Designing a minibinder against a lipocalin-like protein

A tryptophan in a loop is the most distinctive residue of this site, offering a broad ring to pack against and an NH for hydrogen bonding. Nearby lie strands bearing methionines, leucines and a tyrosine, along with a pair of arginines and an acidic loop. The target is a lipocalin-like domain-containing protein from the Bacteroidota/Chlorobiota group, possibly a single domain of it, and the binder is a helical protein of 80 residues. All structures and binding outcomes here are computed predictions, not measurements.

Target sequence: MKKLLLSLFVLILLATCSSPKTESIQENLAGLWSLKAMDIQDSIGVWHQWNGGMQGYLLYDGLGHGALHLLTKDYEDFDISFNNFDESAPLEALRHLNNSYVYIANYRVLTDEGIVEHERISHSNPGDWGKIVKRKFSFNGDTLILQPVEDENAALRLKWLKEK

Starting binder: GDDDDDDFGFMRFMANQQIRGLQDQAEENPDNPEVRDAALEAVDMLEDALDDPDATGREIQQAFFQAISLFFDALEEAQQ

Here is the predicted structure of the unmutated complex.
Amino acid sequence: MKKLLLSLFVLILLATCSSPKTESIQENLAGLWSLKAMDIQDSIGVWHQWNGGMQGYLLYDGLGHGALHLLTKDYEDFDISFNNFDESAPLEALRHLNNSYVYIANYRVLTDEGIVEHERISHSNPGDWGKIVKRKFSFNGDTLILQPVEDENAALRLKWLKEK
Amino acid sequence: GDDDDDDFGFMRFMANQQIRGLQDQAEENPDNPEVRDAALEAVDMLEDALDDPDATGREIQQAFFQAISLFFDALEEAQQ
Repeated sequence: MKKLLLSLFVLILLATCSSPKTESIQENLAGLWSLKAMDIQDSIGVWHQWNGGMQGYLLYDGLGHGALHLLTKDYEDFDISFNNFDESAPLEALRHLNNSYVYIANYRVLTDEGIVEHERISHSNPGDWGKIVKRKFSFNGDTLILQPVEDENAALRLKWLKEK
Repeated sequence: GDDDDDDFGFMRFMANQQIRGLQDQAEENPDNPEVRDAALEAVDMLEDALDDPDATGREIQQAFFQAISLFFDALEEAQQ
């Protein structure tokens, strides 16, 4: 009994150590990123840069938490403010709020796969609360490239530039 | 419910945002009717898929990439 418990304790301690490569990737991900561009792959496999009417920010805090906020381009140009999201608000104002996509996530780096995993702990869509997604990551100069790994989404990738 | 790896909400958001970008392309290319008409046809494809209450996330994804490919094919042909 005592030897088994000691062995389990040692295994738990070893499992909590991160590698230097993983720590370097986490350091490089940490920061605030602004949406630079989107690439979309067409039906014959050619990538096209497409900005699709979007803007946004991605945050990795370097402590295992992240946030994504995607918005339609010129989202802030809507000139109506209102105090309540009910029938007293203009319908077009309420519809405009749907041009925002936001979540907070726990993240971890799967170093050998080149993947960052997002466990979304809150989300603007209640149906996505708690769901895990995976992004293939790469760095090209000052640009972070994130591409969904799910087959239905894998023909697009977002390109991010770190804010100073 | 289901596998929970599915990110259908993301694809619906992305597809919806492309409508504005395609409409802008049509407005910015008044002198190129082939590009303009392809952009507007791509908008129609996206709207049809997004307005279907029974559409699955995979069906939205297929409409998204088909619409974008239609537009890029027209754009490439206009550059020849």

The binder meets the target with helices 1 and 3, both of which reach the tryptophan, target W50. Mutations are always in the binder, and each variant is built on and compared with the reference, the best design so far.

1. The first mutation is I to R at position 68, where the isoleucine in helix 3 packs against target I40. The variant comes out far behind in the prediction, with no reliable binding pose. A long, charged side chain probably cannot be accommodated against this nonpolar strand residue.

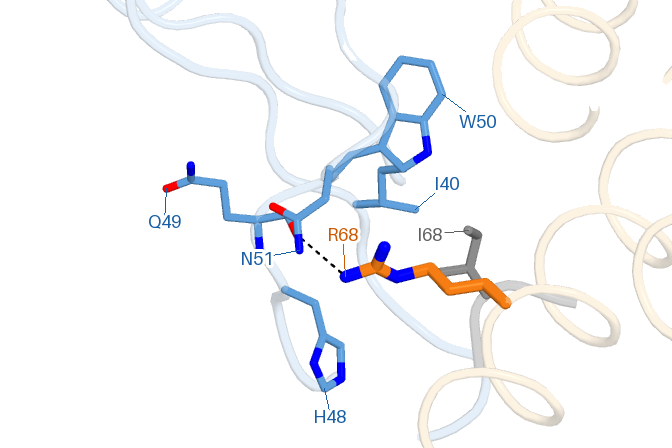
I to R at position 68 near target I40, H48 and W50, with the old side chain gray, the new one orange and target residues blue. These views use one predicted model apiece and draw its polar contacts as dashes; the discussion ignores those that don't recur across predictions.

2. Next is Q to Y at position 17, in helix 1. The glutamine rests on target M54 and T72 and hydrogen bonds to T72 and N99. This mutation is expected to hurt. Tyrosine lies against those same residues and target G53 but makes neither hydrogen bond, suggesting that extra packing is a poor substitute for the amide.

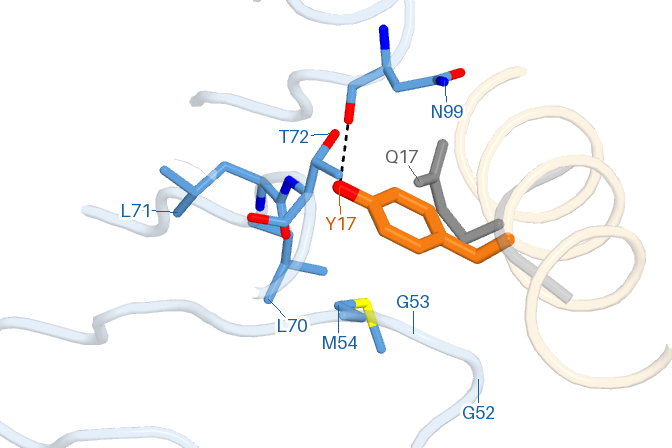
Q to Y at position 17, with target G53, M54, T72 and N99.

3. D to N at position 5 alters a loop residue that only grazes target E150. The prediction is essentially unchanged, and the reference stays. Asparagine settles against E150, but removing one negative charge at this edge seems to matter little.

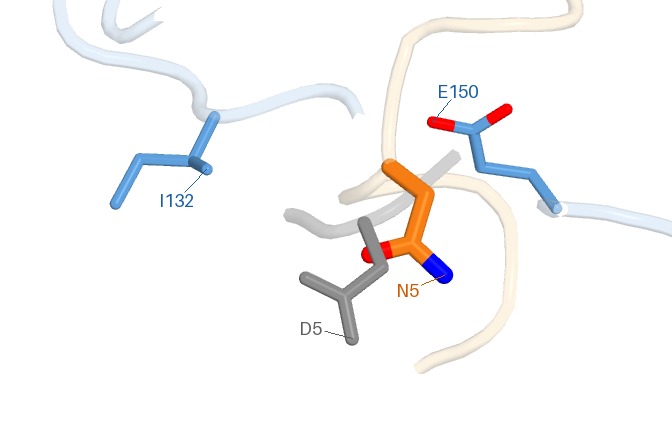
D to N at position 5, with target I132 and E150.

4. F to R at position 65 replaces a helix 3 ring that packs on target A155. The variant comes out ahead in the prediction and becomes the reference. Arginine keeps that contact, extends along target Q41, D42 and S43, and hydrogen bonds to the D42 backbone, while its own backbone bonds with that of S43. A long side chain with a polar tip probably suits this polar stretch better than a ring does.

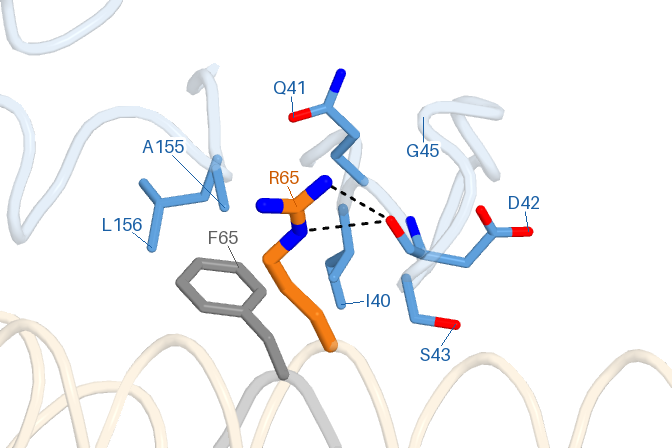
F to R at position 65, with target Q41, D42, S43 and A155.

5. R to K at position 58 changes a helix 3 residue that forms a salt bridge with target D151 and touches E152. Predicted binding holds level, so arginine stays. Lysine keeps the E152 contact without the salt bridge, which therefore seems to contribute little.

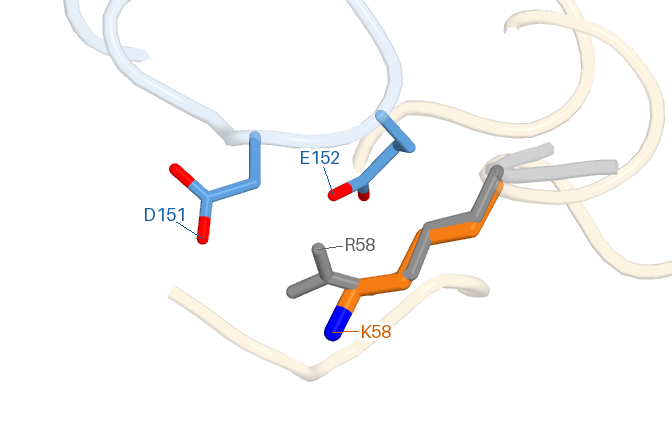
R to K at position 58, with target D151 and E152.

6. With F to L at position 72, the mutation falls on a helix 3 ring lying against target H48 and W50. The variant falls behind in the prediction. Leucine reaches only H48, and binder R65 loses its hold on target S43. The larger, flat side chain is probably needed to span both target rings.

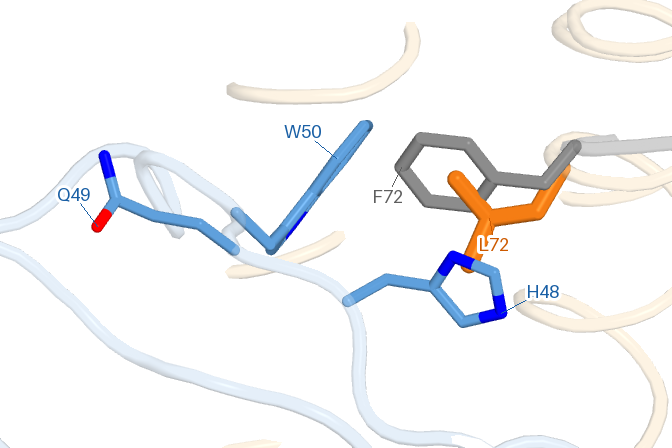
F to L at position 72, with target H48 and W50.

7. This variant combines F to Y at position 10 with I to A at position 68. In helix 1, the phenylalanine touches target Y101, N153 and L156, while the isoleucine touches target I40 and D42. Together the mutations are expected to help, and both enter the reference. Y10 adds contacts with target R135 and P148 and a backbone hydrogen bond with Y101. A68 keeps both of the isoleucine's partners with less bulk, which may let the helix sit more comfortably. This variant alone cannot divide the credit.

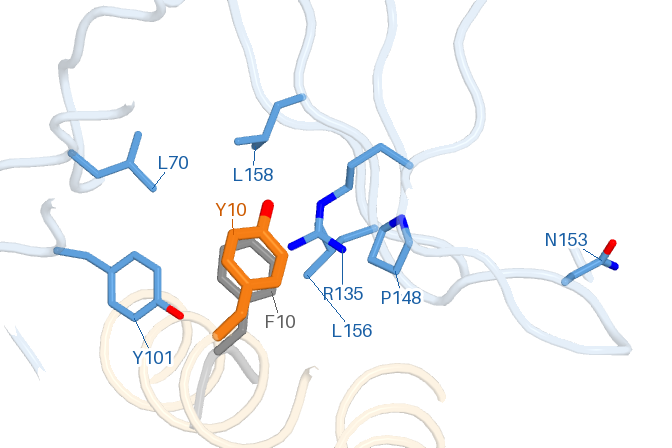
F to Y at position 10, with target Y101, R135, P148, N153 and L156.

8. Four mutations come together: D to L at position 7, R to L at 65, A to G at 68 and S to A at 69. Binder D7 pairs with target R135, R65 hydrogen bonds to target Q41 and S43, A68 rests on target I40 and D42, and S69 bonds to target S43. The prediction puts this variant far behind. L7 touches only target N153, L65 only A155, and positions 68 and 69 lose steady contact. Stripping polar links from both helices is a likely cause, and glycine may also weaken helix 3.

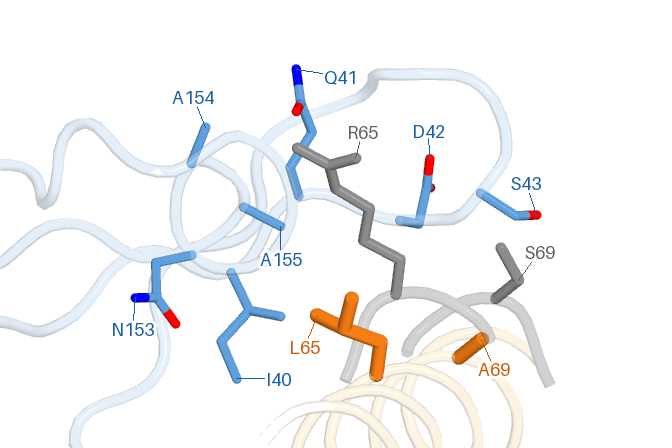
R to L at position 65 and S to A at position 69, with target Q41, D42, S43 and A155.

9. D to S at position 6 accompanies Y to E at position 10. The loop aspartate touches target K131 and makes a backbone hydrogen bond with R120; the tyrosine packs on target Y101, R135, P148 and L156. The pair is expected to hurt. Serine preserves the aspartate's contacts, whereas glutamate gains a salt bridge with R135 but gives up P148 and L156. Losing the ring from partly nonpolar surroundings is the likelier cause, though it is not isolated.

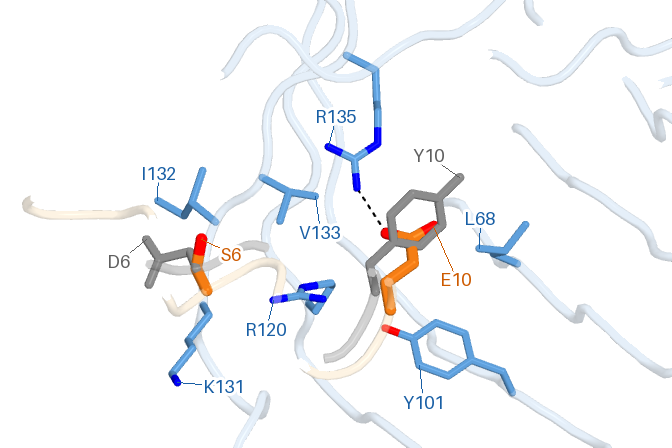
Y to E at position 10 and D to S at position 6, with target Y101, R120, K131 and R135.

10. Q to M at position 61, in helix 3, replaces a residue that hydrogen bonds to target E150 and the A155 backbone. The two designs come out about even in the prediction, and glutamine remains. Methionine packs on target A155 and L156, perhaps making up in nonpolar contact what it loses in hydrogen bonds.

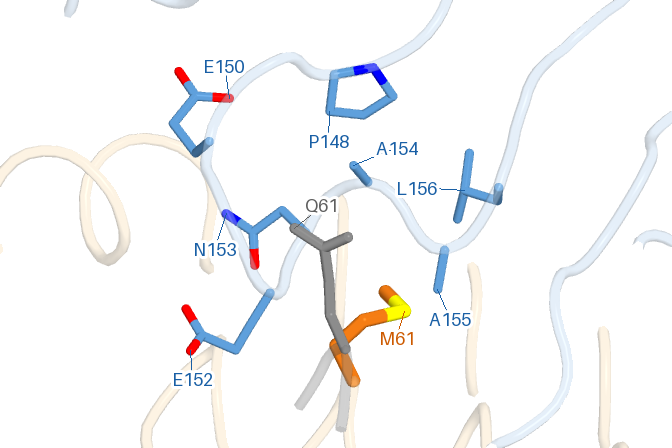
Q to M at position 61, with target E150, A155 and L156.

11. Here Y to F at position 10 is paired with F to N at position 13. The tyrosine lies among target Y101, R135, P148 and L156, and the phenylalanine, a helical turn along, covers target L70, N99, S100 and Y101. The combination is expected to hurt badly. F10 still packs extensively, but N13 keeps only the Y101 contact and a new hydrogen bond to the N99 backbone. A small amide probably covers this patch poorly.

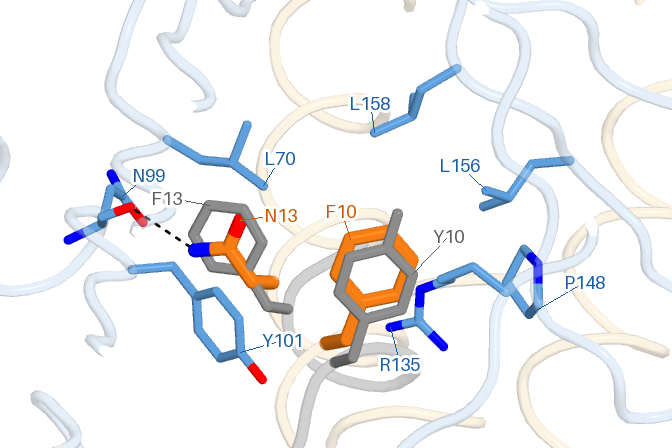
Y to F at position 10 and F to N at position 13, with target L70, N99, Y101 and L156.

12. Y to F at position 10 now appears alone, removing the hydroxyl from the ring that touches target Y101, R135, P148 and L156. There is no appreciable change in the prediction, and tyrosine stays. Phenylalanine retains Y101, L156 and the backbone hydrogen bond, so the hydroxyl looks dispensable. That points to position 13 for the loss in variant 11, and suggests that A68 contributes to the gain in variant 7.

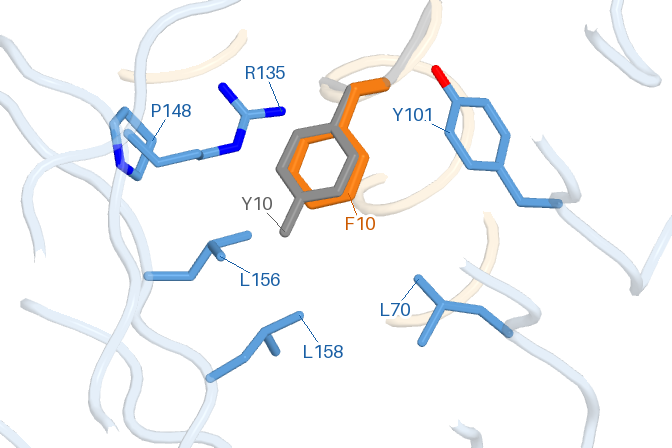
Y to F at position 10, with target Y101, R135, P148 and L156.

13. R to Y at position 65 comes with Q to A at position 66. The arginine hydrogen bonds to target Q41 and S43, while the glutamine just brushes S43. This variant trails by a wide margin in the prediction. Tyrosine packs on target D42, S43 and A155 without those bonds, A66 makes no lasting contact, and binder Y10 loses its backbone bond with target Y101. Since the glutamine touches so little, losing the arginine is the more plausible cause.

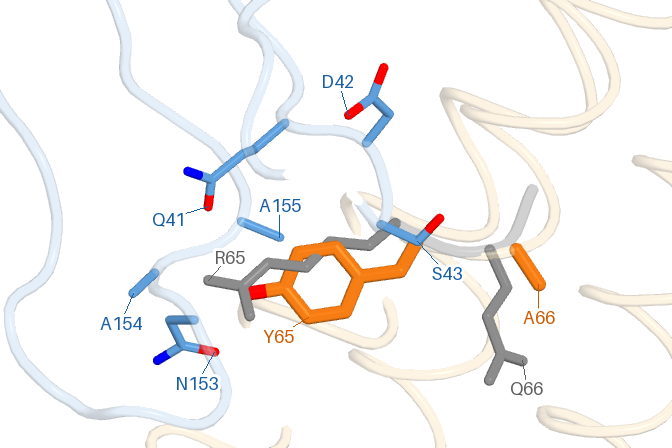
R to Y at position 65 and Q to A at position 66, with target Q41, D42, S43 and A155.

14. The mutations are D to E at position 6, F to M at 13, S to T at 69 and F to L at 72. In that order, the old residues contact target R120 and K131; L70 and N99 through Y101; S43; and I40, H48 and W50. Predicted binding comes out far behind. Threonine preserves the S43 hydrogen bonds, but E6 lies near the like charge of target E152, M13 holds only L70 and Y101, and L72 only H48. Position 72 repeats the unfavorable change of variant 6, and removing a second ring may compound it.

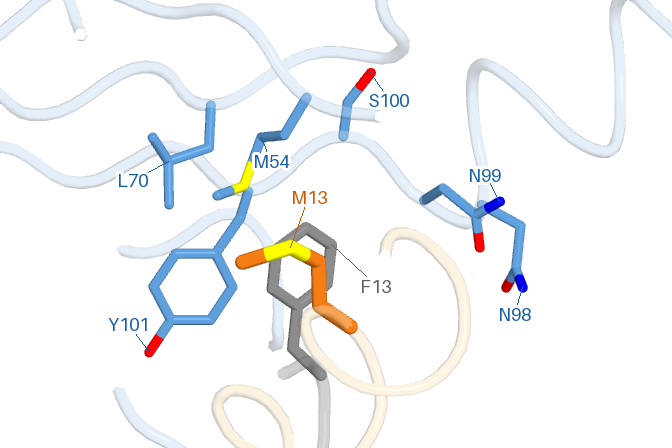
F to M at position 13, with target L70, N99, S100 and Y101.

15. This variant carries Y to F at position 10, R to E at 58, R to F at 65 and F to L at 71. Binder Y10 sits against target Y101 and its neighbors, R58 skims target D151, R65 bonds to target Q41 and S43, and F71 packs on target W50. The set is expected to hurt considerably. F10 keeps Y101 and L156, and L71 keeps W50, but E58 has no stable partner and F65 trades hydrogen bonds for packing on target I40, A155 and L156. Undoing variant 4 probably contributes, as may placing a glutamate near the acidic loop.

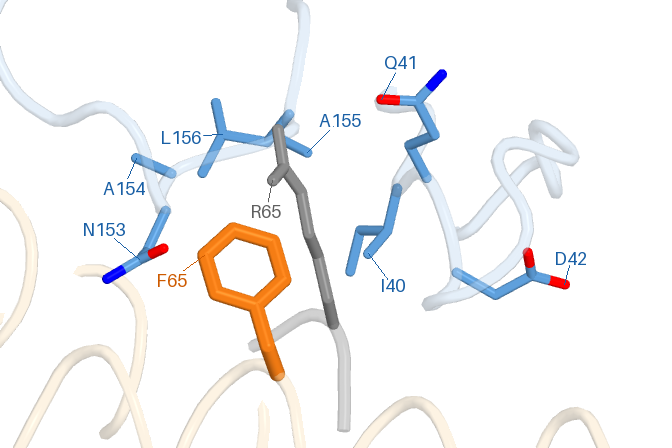
R to F at position 65, with target I40, Q41, D42, A155 and L156.

16. F to L at position 64 changes a helix 3 residue lying against target I40, A155 and L156. The prediction puts the variant ahead, making it the new reference. Leucine lets go of I40 and keeps the other two. In helix 1, Q18 gains a hydrogen bond to target W50 and contact with L156, and Q25 also reaches W50. The smaller side chain may allow that helix to settle closer to the tryptophan.

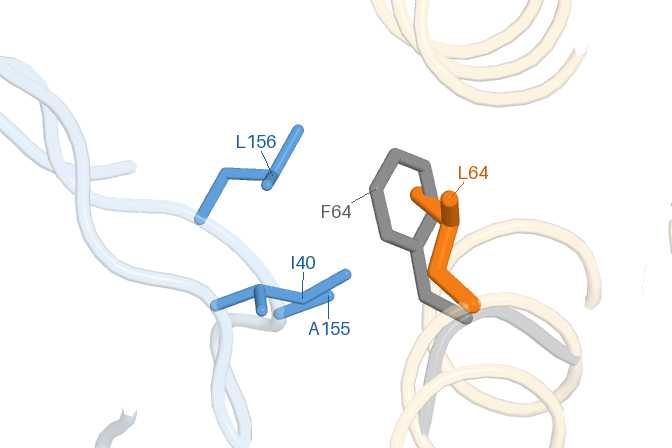
F to L at position 64, with target I40, A155 and L156.

17. D to W at position 4 is combined with F to V at position 13. The loop aspartate has no regular partner, while the phenylalanine spans target M54, L70, N99, S100 and Y101. The variant ends up far behind in the prediction. Tryptophan finds target E150 and D151, but valine reaches only Y101, and binder Y10 loses its backbone bond there. Valine is probably too short for this patch and is also a poor helix former, although the tryptophan may share the blame.

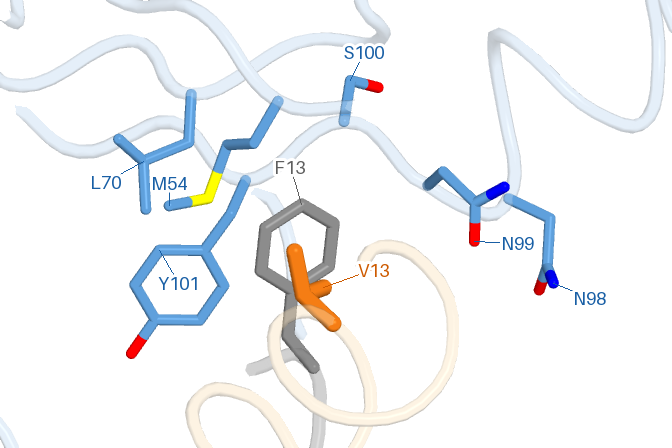
F to V at position 13, with target M54, L70, N99, S100 and Y101.

18. This variant brings D to P at position 6, D to Q at 7, L to F at 22 and D to N at 54. Binder D6 contacts target R120 and K131, D7 touches target V133 and pairs with R135, L22 rests on target W50, and D54 has no steady contact. The combination comes out ahead in the prediction and becomes the reference. Q7 hydrogen bonds to both target R135 and E150, F22 packs on W50, P6 touches the target only lightly, and N54 stays clear. Binder R20 also gains a salt bridge with target D74. A neutral amide may suit a spot between opposite charges, but no single mutation can be credited.

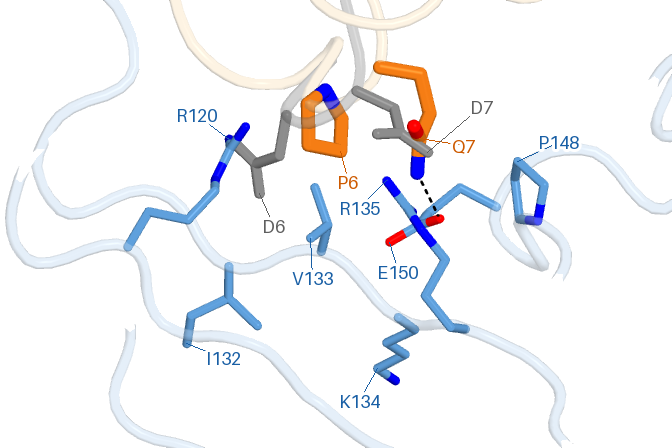
D to Q at position 7 and D to P at position 6, with target R120, V133, R135 and E150.

Variant 18 is the best design overall, with a confidently modelled interface and predicted binding far ahead of the start. It carries P6, Q7, Y10, F22, N54, L64, R65 and A68.

Final binder: GDDDDPQFGYMRFMANQQIRGFQDQAEENPDNPEVRDAALEAVDMLEDALDDPNATGREIQQALRQAASLFFDALEEAQQ

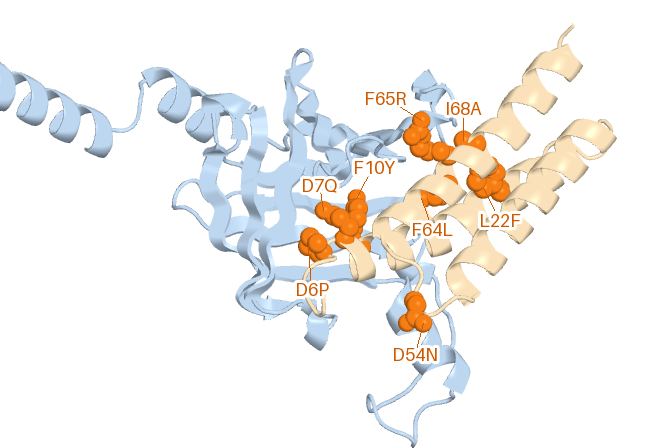
The final complex, with the target pale blue, the binder pale orange and side chains that differ from the start as orange spheres.

For this target, the predictions favor aromatic rings at three binder positions: phenylalanine at 13 over target L70 and N99 through Y101, phenylalanine at 72 across target H48 and W50, and either tyrosine or phenylalanine at 10 against target Y101. Binder F22, Q18, Q25 and F71 complete the modelled contacts around W50. Near target I40 and L156, less bulk is favored, with leucine at 64 and probably alanine at 68.

Where the target offers polar partners, the predictions favor hydrogen bonding: arginine at 65 along target Q41 through S43, and glutamine at 17 beside target N99. Serine at 69 and glutamine at 7 fit this pattern, on less direct evidence. Positions 5, 58 and 61 tolerate the single mutations tried. The predictions argue against arginine at 68, tyrosine at 17 and leucine at 72 and, from combined mutations, against an acid at 10 or giving up either F13 or R65.